Engineer: What surface of the target does this nanobody cover?

Analyst: It lies across neighbouring helices and the edge of a strand on PhnB, a putative bacterial glyoxalase superfamily protein. Every structure and binding outcome here is a model's prediction, with no assay behind it.

Engineer: The target sequence is: MTRTVFALARYEDPAKAIEFLAAAFGFTAHEVSKDDSGAVVHAELLVGDDMIMIGKGQPGGPGIYVAVDDPDAHHDHAKAAGATITMELVDQSYGSREYGCADIEGNTWFFGTYRP

The starting nanobody is: QVQLQESGGGLVQPGGSLRLSCAASGSTVSGNSVGWYRQAPGKQREPVAISLSDGFTGYAEPVKGRFTISRDNAQNKVYLQMNSLKPEDTAVYYCWLFDVRTLRSSWGQGTQVTVSS

The two are predicted to dock like this:
């Protein structure tokens, strides 16, 4: 299946964000592009069989939802790595157990069992 | 190539202690992020203790106050001191290093810890 839509998360410090996302969410860098000063300006992170894009810029875009098999364990992992829980673990009426959090630059993430 | 080699696992009684060691090569412990993760049978790998490059240190709630992550930059090693061990700590423990220059994670092969009476 060919993907057409890719989430883009922006960070003032993409390198530091990638470190956090690896520690908290288990994302792994696939591609990293740097400018002449060595600053990261673009990256592609693997999320399971999917991918998200990282750009340099002001954080605060739309929240990103990621389907996970065990949101309770994921919640505890993210919290241990410094994520701020913004929506406590809850069973949603549409059949998803999920939580929400903010990363180190305030970008919003949701992790849940629902797969559209 | 970054390589991580864990040691120090084994069988221990509840209430006992173990010290895990992770020897790194191909990258440095100093200046990078390091951590310990564990995986029990039938469960996902989960973080236990994380020490980020900026000095942030975090512990999973079940191990707070019992486990301590530390570094030996001169020997290029990471340690996990595990005290007051419980049967639910039984797992394979993995060393993790994130190289801040390459932005790549590396994992060790794991060392088994078994807490049984």
């Amino acid at each position: 299946m060919t993907r057409t839509v890719f989430a883009l998360a922006r960070y003032e410090d993409p390198a530091k964000a990638i470190e956090f996302l690896a520690a908290a969410f288990g994302f792994t860098a696939h591609e990293v592009s740097k400018d002449d000063s060595g600053a990261v300006v673009h990256a592609e992170l693997l999320v399971g069989d999917d991918m998200i894009m990282i750009g340099k810029g002001q954080p605060g875009g739309p929240g990103i939802y990621v389907a996970v098999d065990d949101p309770d364990a994921h919640h505890d992992h993210a919290k241990a790595a410094g994520a701020t829980i913004t929506m406590e673990l809850v069973d949603q009426s549409y059949g998803s157990r999920e939580y929400g959090c903010a990363d180190i630059e305030g970008n919003t993430w949701f992790f849940g069992t629902y797969r559209p | 190539q970054v390589q991580l080699q864990e040691s120090g696992g084994g069988l221990v009684q509840p209430g006992g202690s173990l010290r895990l060691s992770c020897a790194a090569s191909g990258s440095t412990v100093s200046g990078n992020s390091v951590g310990w993760y564990r995986q029990a049978p039938g469960k996902q790998r989960e973080p236990v203790a994380i020490s980020l490059s900026d000095g942030f240190t975090g512990y999973a709630e079940p191990v707070k106050g019992r486990f301590t992550i530390s570094r030996d930059n001169a020997q290029n090693k990471v340690y996990l001191q595990m005290n007051s061990l419980k049967p639910e700590d039984t797992a394979v423990y993995y060393c993790w290093l994130f190289d801040v220059r390459t932005l790549r994670s590396s994992w060790g092969q794991g060392t088994q810890v078994t807490v049984s009476s």

Numbering runs sequentially along each chain, with no antibody scheme. Each step changes the incumbent, the best design so far. What does F56R/F98Y do to the binder?

Analyst: Predicted affinity falls steeply. In the starting binder, F56 in CDR2 rests on target A81 and G82, while F98 in CDR3 covers target I18, E19 and A22. The variant has no reliable placement, so neither the new charge nor the added hydroxyl can be singled out.

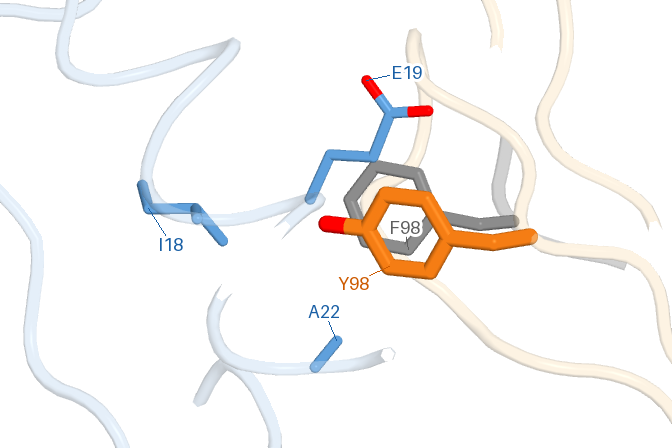
F98Y beside target I18, E19 and A22, with the old side chain gray, the new one orange and target residues blue. Here and below, any dashes link polar atoms that lie close in one sampled model; the description keeps to bonds found in a majority of the models.

Engineer: What about S53D/F98V?

Analyst: It underperforms badly in silico, with no dependable pose. Binder S53 in CDR2 hydrogen-bonds to target E19 through both backbone and side chain. Aspartate would plausibly repel that glutamate, and valine offers less surface than phenylalanine.

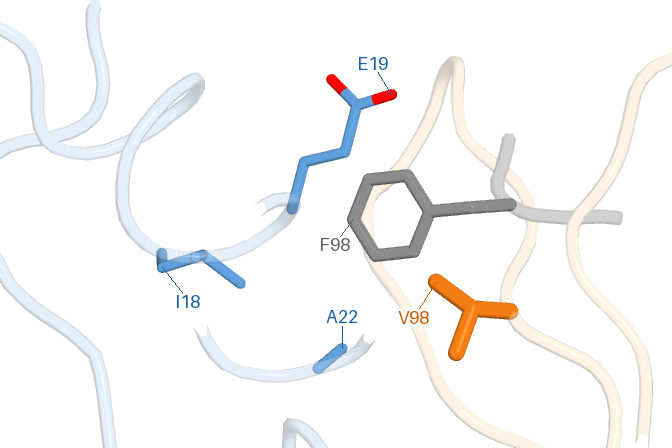
F98V with target I18, E19 and A22.

Engineer: And F56H/F98L?

Analyst: The modelled interaction gets much weaker, and the binder's position is again uncertain. Leucine keeps position 98 hydrophobic but may be a poor substitute for a flat ring, though the more polar histidine at 56 could also be responsible.

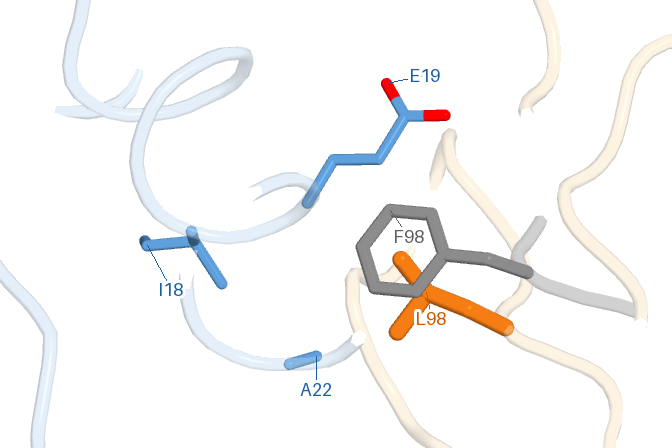
F98L near target I18, E19 and A22.

Engineer: How does F56Y/F98H fare?

Analyst: Predicted affinity falls. Binder Y56 keeps the old contacts and adds packing and a hydrogen bond to the backbone of target A80. H98, however, touches target E19 without covering I18 or A22, and that hydrophobic loss probably outweighs the gain.

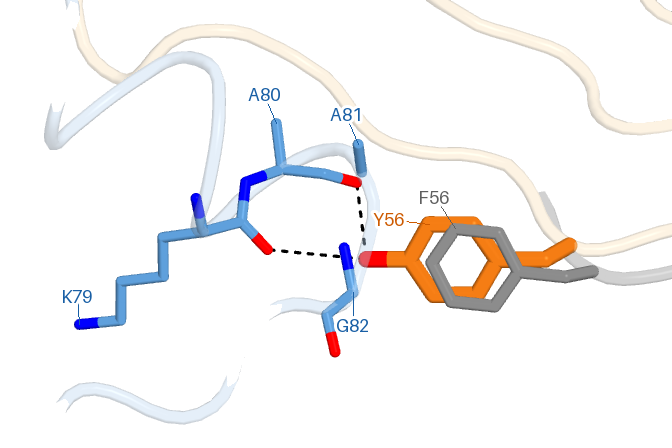
F56Y with target K79, A80, A81 and G82.

Engineer: What happens with F98Y/S105G?

Analyst: This step underperforms heavily in silico and yields no trustworthy complex. Binder S105 in CDR3 only grazes target A22, though glycine could loosen the loop. Every replacement of F98 so far accompanies a loss, suggesting that phenylalanine suits this patch, but none comes alone.

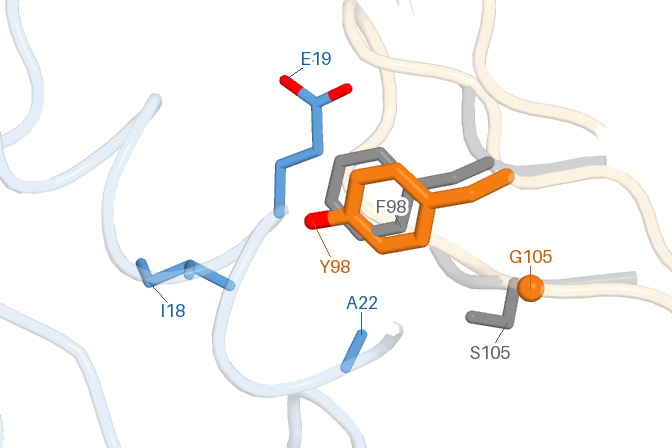
F98Y/S105G beside target I18, E19 and A22.

Engineer: And L52M/G58D, both in CDR2?

Analyst: The modelled interaction weakens, so the starting design remains the incumbent. Binder M52 settles against target E19 and A23, and D58 against A80, where the old residues barely reach. Elsewhere, binder Q44 gains target D69, but binder S33 and F56 lose their packing on E19 and G82 respectively. Placing a carboxylate against alanine may be costly.

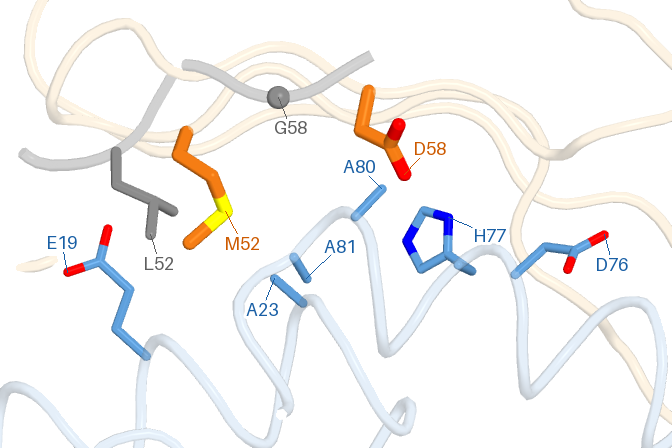
L52M/G58D with target E19, A23, D76, H77, A80 and A81.

Engineer: What does V100T/R104Q do in CDR3?

Analyst: Predicted affinity rises, and this becomes the incumbent. Binder T100 skims target E19 just as valine does. Binder Q104 keeps arginine's hydrogen bond to the backbone of target A29 but drops the packing there. These contacts don't explain the gain.

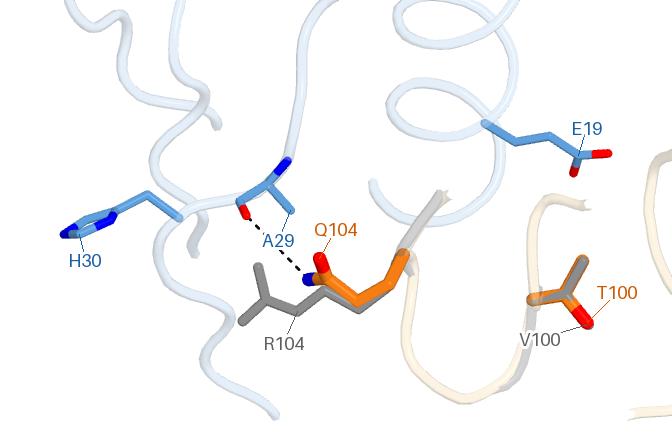
V100T/R104Q near target E19, A29 and H30.

Engineer: How about S53L/F56Q?

Analyst: It underperforms the incumbent by a wide margin in silico, with no convincing pose. Leucine lacks the hydroxyl that binder S53 offers target E19, and glutamine removes the ring beside target A81 and G82. Either could matter.

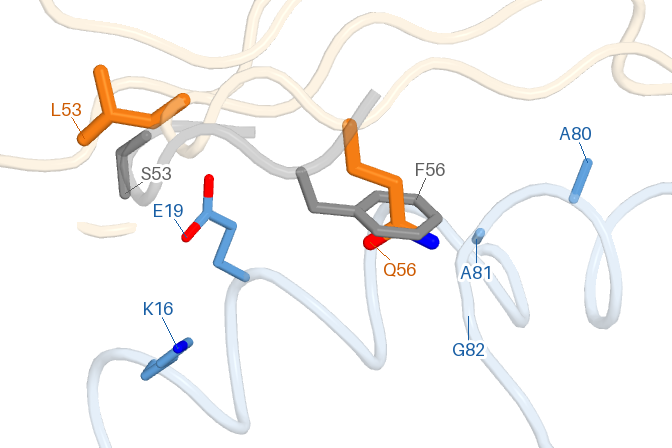
S53L/F56Q with target K16, E19, A80, A81 and G82.

Engineer: And L52R/L103S?

Analyst: Predicted affinity is about level, so the incumbent stays. Binder R52 reaches target F20 and hydrogen-bonds to the backbone of A81. In CDR3, serine gives up leucine's packing on target A15, I18 and V32, while binder D54 loses its packing and salt bridge with target K16. Gains and losses may cancel.

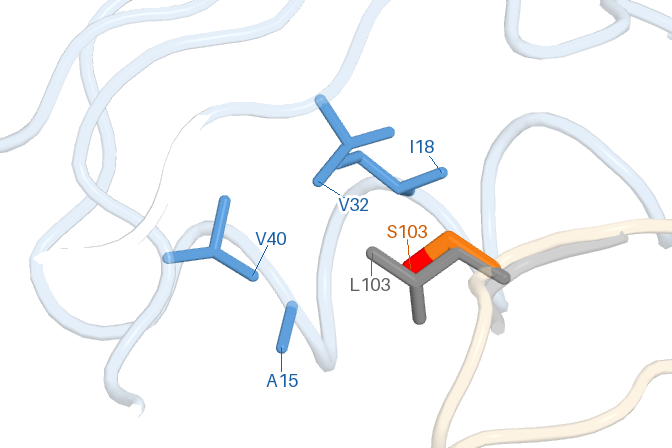
L103S beside target A15, I18, V32 and V40.

Engineer: What comes of S33A/L52Y?

Analyst: The modelled interaction gets stronger, and both changes carry forward. Where leucine makes only glancing contact, binder Y52 lies against target E19, F20, A23 and A81 and hydrogen-bonds to the A81 backbone. A33 in CDR1 still touches target E19 without serine's hydrogen bond, and binder F56 loses target A81. A ring spanning both helices is the likely benefit, though this step doesn't isolate it.

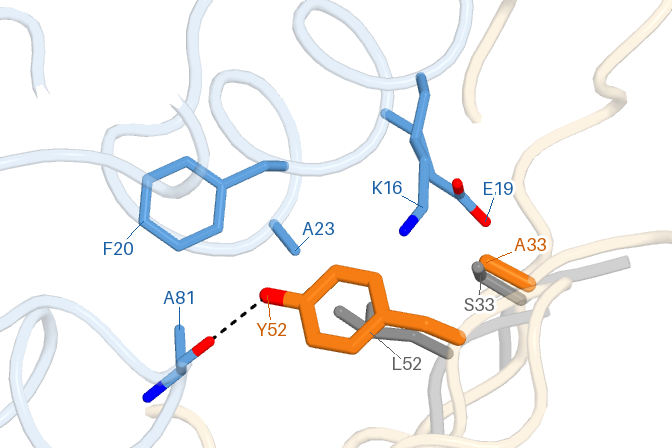
S33A/L52Y with target K16, E19, F20, A23 and A81.

Engineer: What about Y52D/S53G?

Analyst: Predicted affinity drops sharply. Binder D52 trades the ring's contacts for a salt bridge with target K16, but sits near the like charge of E19. G53 loses serine's hydrogen bonds to that glutamate. Binder F56 regains target A81, while binder D54 and W96 lose packing on K16 and A22 respectively. Repelling E19 while removing its partners plausibly explains the fall.

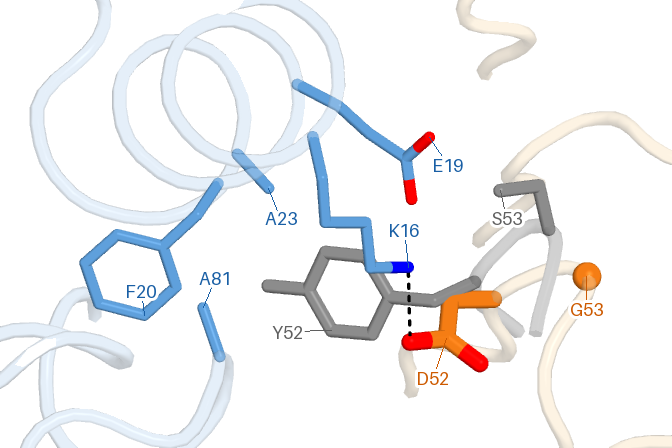
Y52D/S53G near target K16, E19, F20, A23 and A81.

Engineer: And I50V/Y59Q, in CDR2?

Analyst: It roughly ties in silico and isn't kept. The shorter V50 withdraws from target A23, while binder Q59 forms a backbone-to-backbone hydrogen bond with target A80, which tyrosine only brushes. The new bond may offset the lost packing.

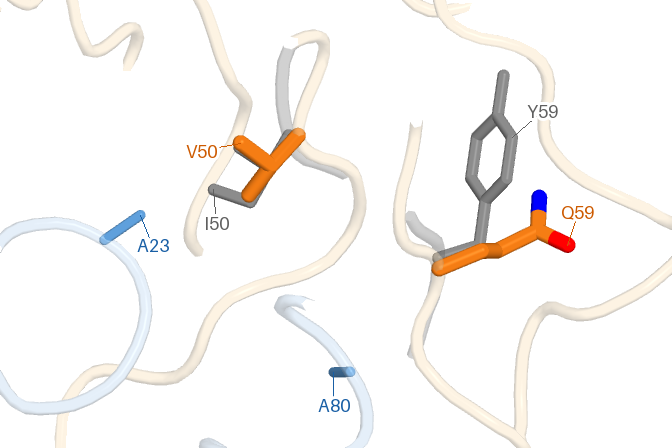
I50V/Y59Q with target A23 and A80.

Engineer: How does D54E/L103K do?

Analyst: The modelled interaction is far weaker, and no credible complex emerges. Glutamate keeps the charge that binder D54 pairs with target K16, but with a longer reach. Lysine would bring charge to the hydrophobic patch of target A15, I18 and V32, a plausible but unproven cause.

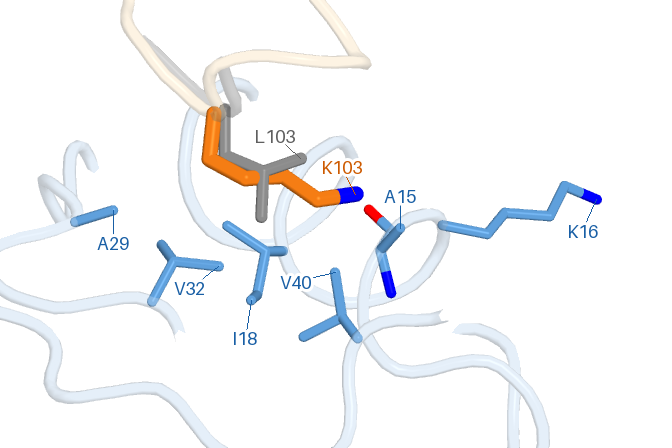
L103K laid onto the earlier design's pose, with target A15, K16, I18, A29, V32 and V40.

Engineer: What about Y59V/Q104I?

Analyst: Predicted affinity hardly moves, and the incumbent stands. Binder V59 makes the same backbone bond to target A80 as glutamine, so that bond needs no polar side chain. At binder position 104, isoleucine loses the hydrogen bond to target A29, perhaps an even trade.

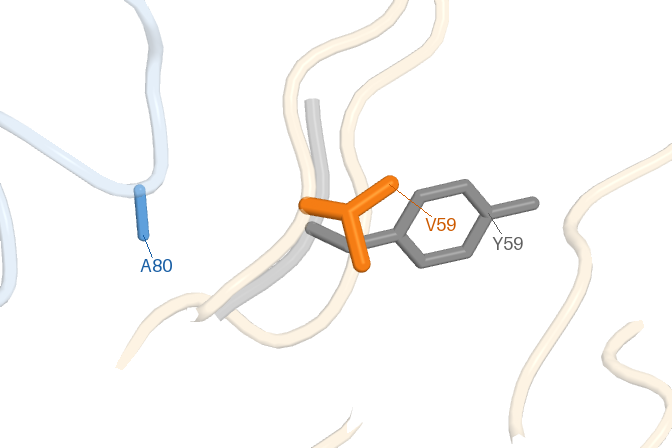
Y59V beside target A80.

Engineer: And D54Y/G58V?

Analyst: It outperforms the incumbent in silico and replaces it. Binder Y54 exchanges the salt bridge for packing along both target K16 and E19, and V58 meets target A81 where glycine only skirts A80. Binder E46, Y52 and W96 lose packing on target H77, A81 and A22 respectively. The added nonpolar surface seems to compensate, though credit belongs to the pair.

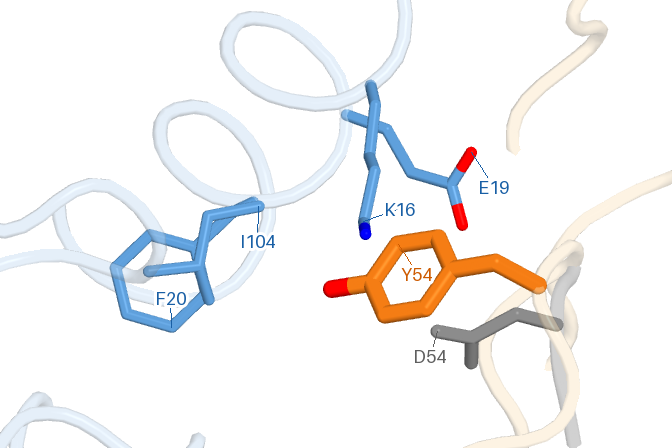
D54Y with target K16, E19, F20 and I104.

Engineer: What does Y52F/V58G do?

Analyst: The modelled interaction is essentially unchanged, so neither change is kept. Binder F52 loses the hydrogen bond to target A81 and the contact with F20, but lies against E19, A23 and A81. G58 gives up valine's packing. Binder E46, I50 and F56 pick up target H77, A23 and G82 respectively, which may make up the difference.

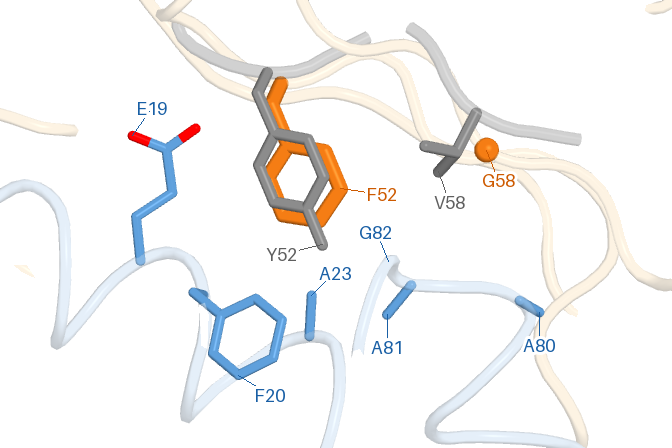
Y52F/V58G near target E19, F20, A23, A80, A81 and G82.

Engineer: Which design is best overall?

Analyst: The one carrying S33A/L52Y/D54Y/G58V/V100T/R104Q. It far outperforms the start in silico, and its interface is confidently predicted.

Its sequence is: QVQLQESGGGLVQPGGSLRLSCAASGSTVSGNAVGWYRQAPGKQREPVAISYSYGFTVYAEPVKGRFTISRDNAQNKVYLQMNSLKPEDTAVYYCWLFDTRTLQSSWGQGTQVTVSS

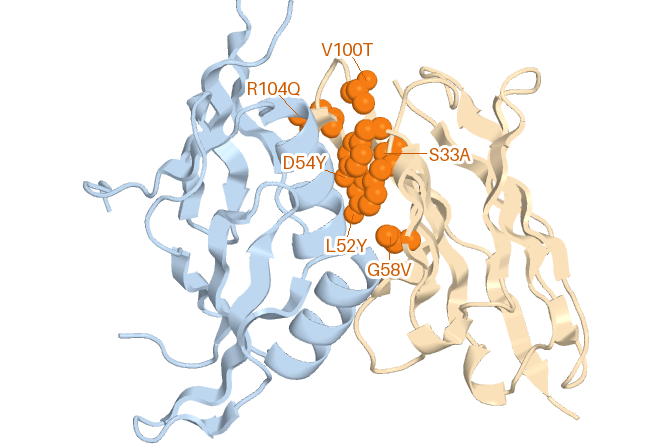
The whole final complex, with the target pale blue, the binder pale orange and side chains that differ from the start as orange spheres.

Engineer: So what does this target want from a binder?

Analyst: The predictions favor aromatic cover around target E19, with hydrogen bonds to the glutamate itself. On the binder, that means phenylalanine at 98 over target I18, E19 and A22, serine at 53, a ring at 52 spanning the helices, and tyrosine at 54 along target K16 and E19. The hydroxyl at 52 appears dispensable, as does the salt bridge from 54.

Around that core, binder L103 covers target A15, I18 and V32, binder W96 meets A23, and binder I50 and V58 meet A81, all nonpolar matches. Framework Y37 and P47 rest on target H77, while binder Y37, R101 and Q104 hydrogen-bond to target A23, K34 and A29 respectively. Binder position 59 looks tolerant.

Because the changes come in pairs, single-position lessons remain inferences. With that caution, the predictions disfavor replacing binder F98 or S53, putting aspartate at 52 or 53 beside target E19, and introducing charge against nonpolar surface at 58 or 103.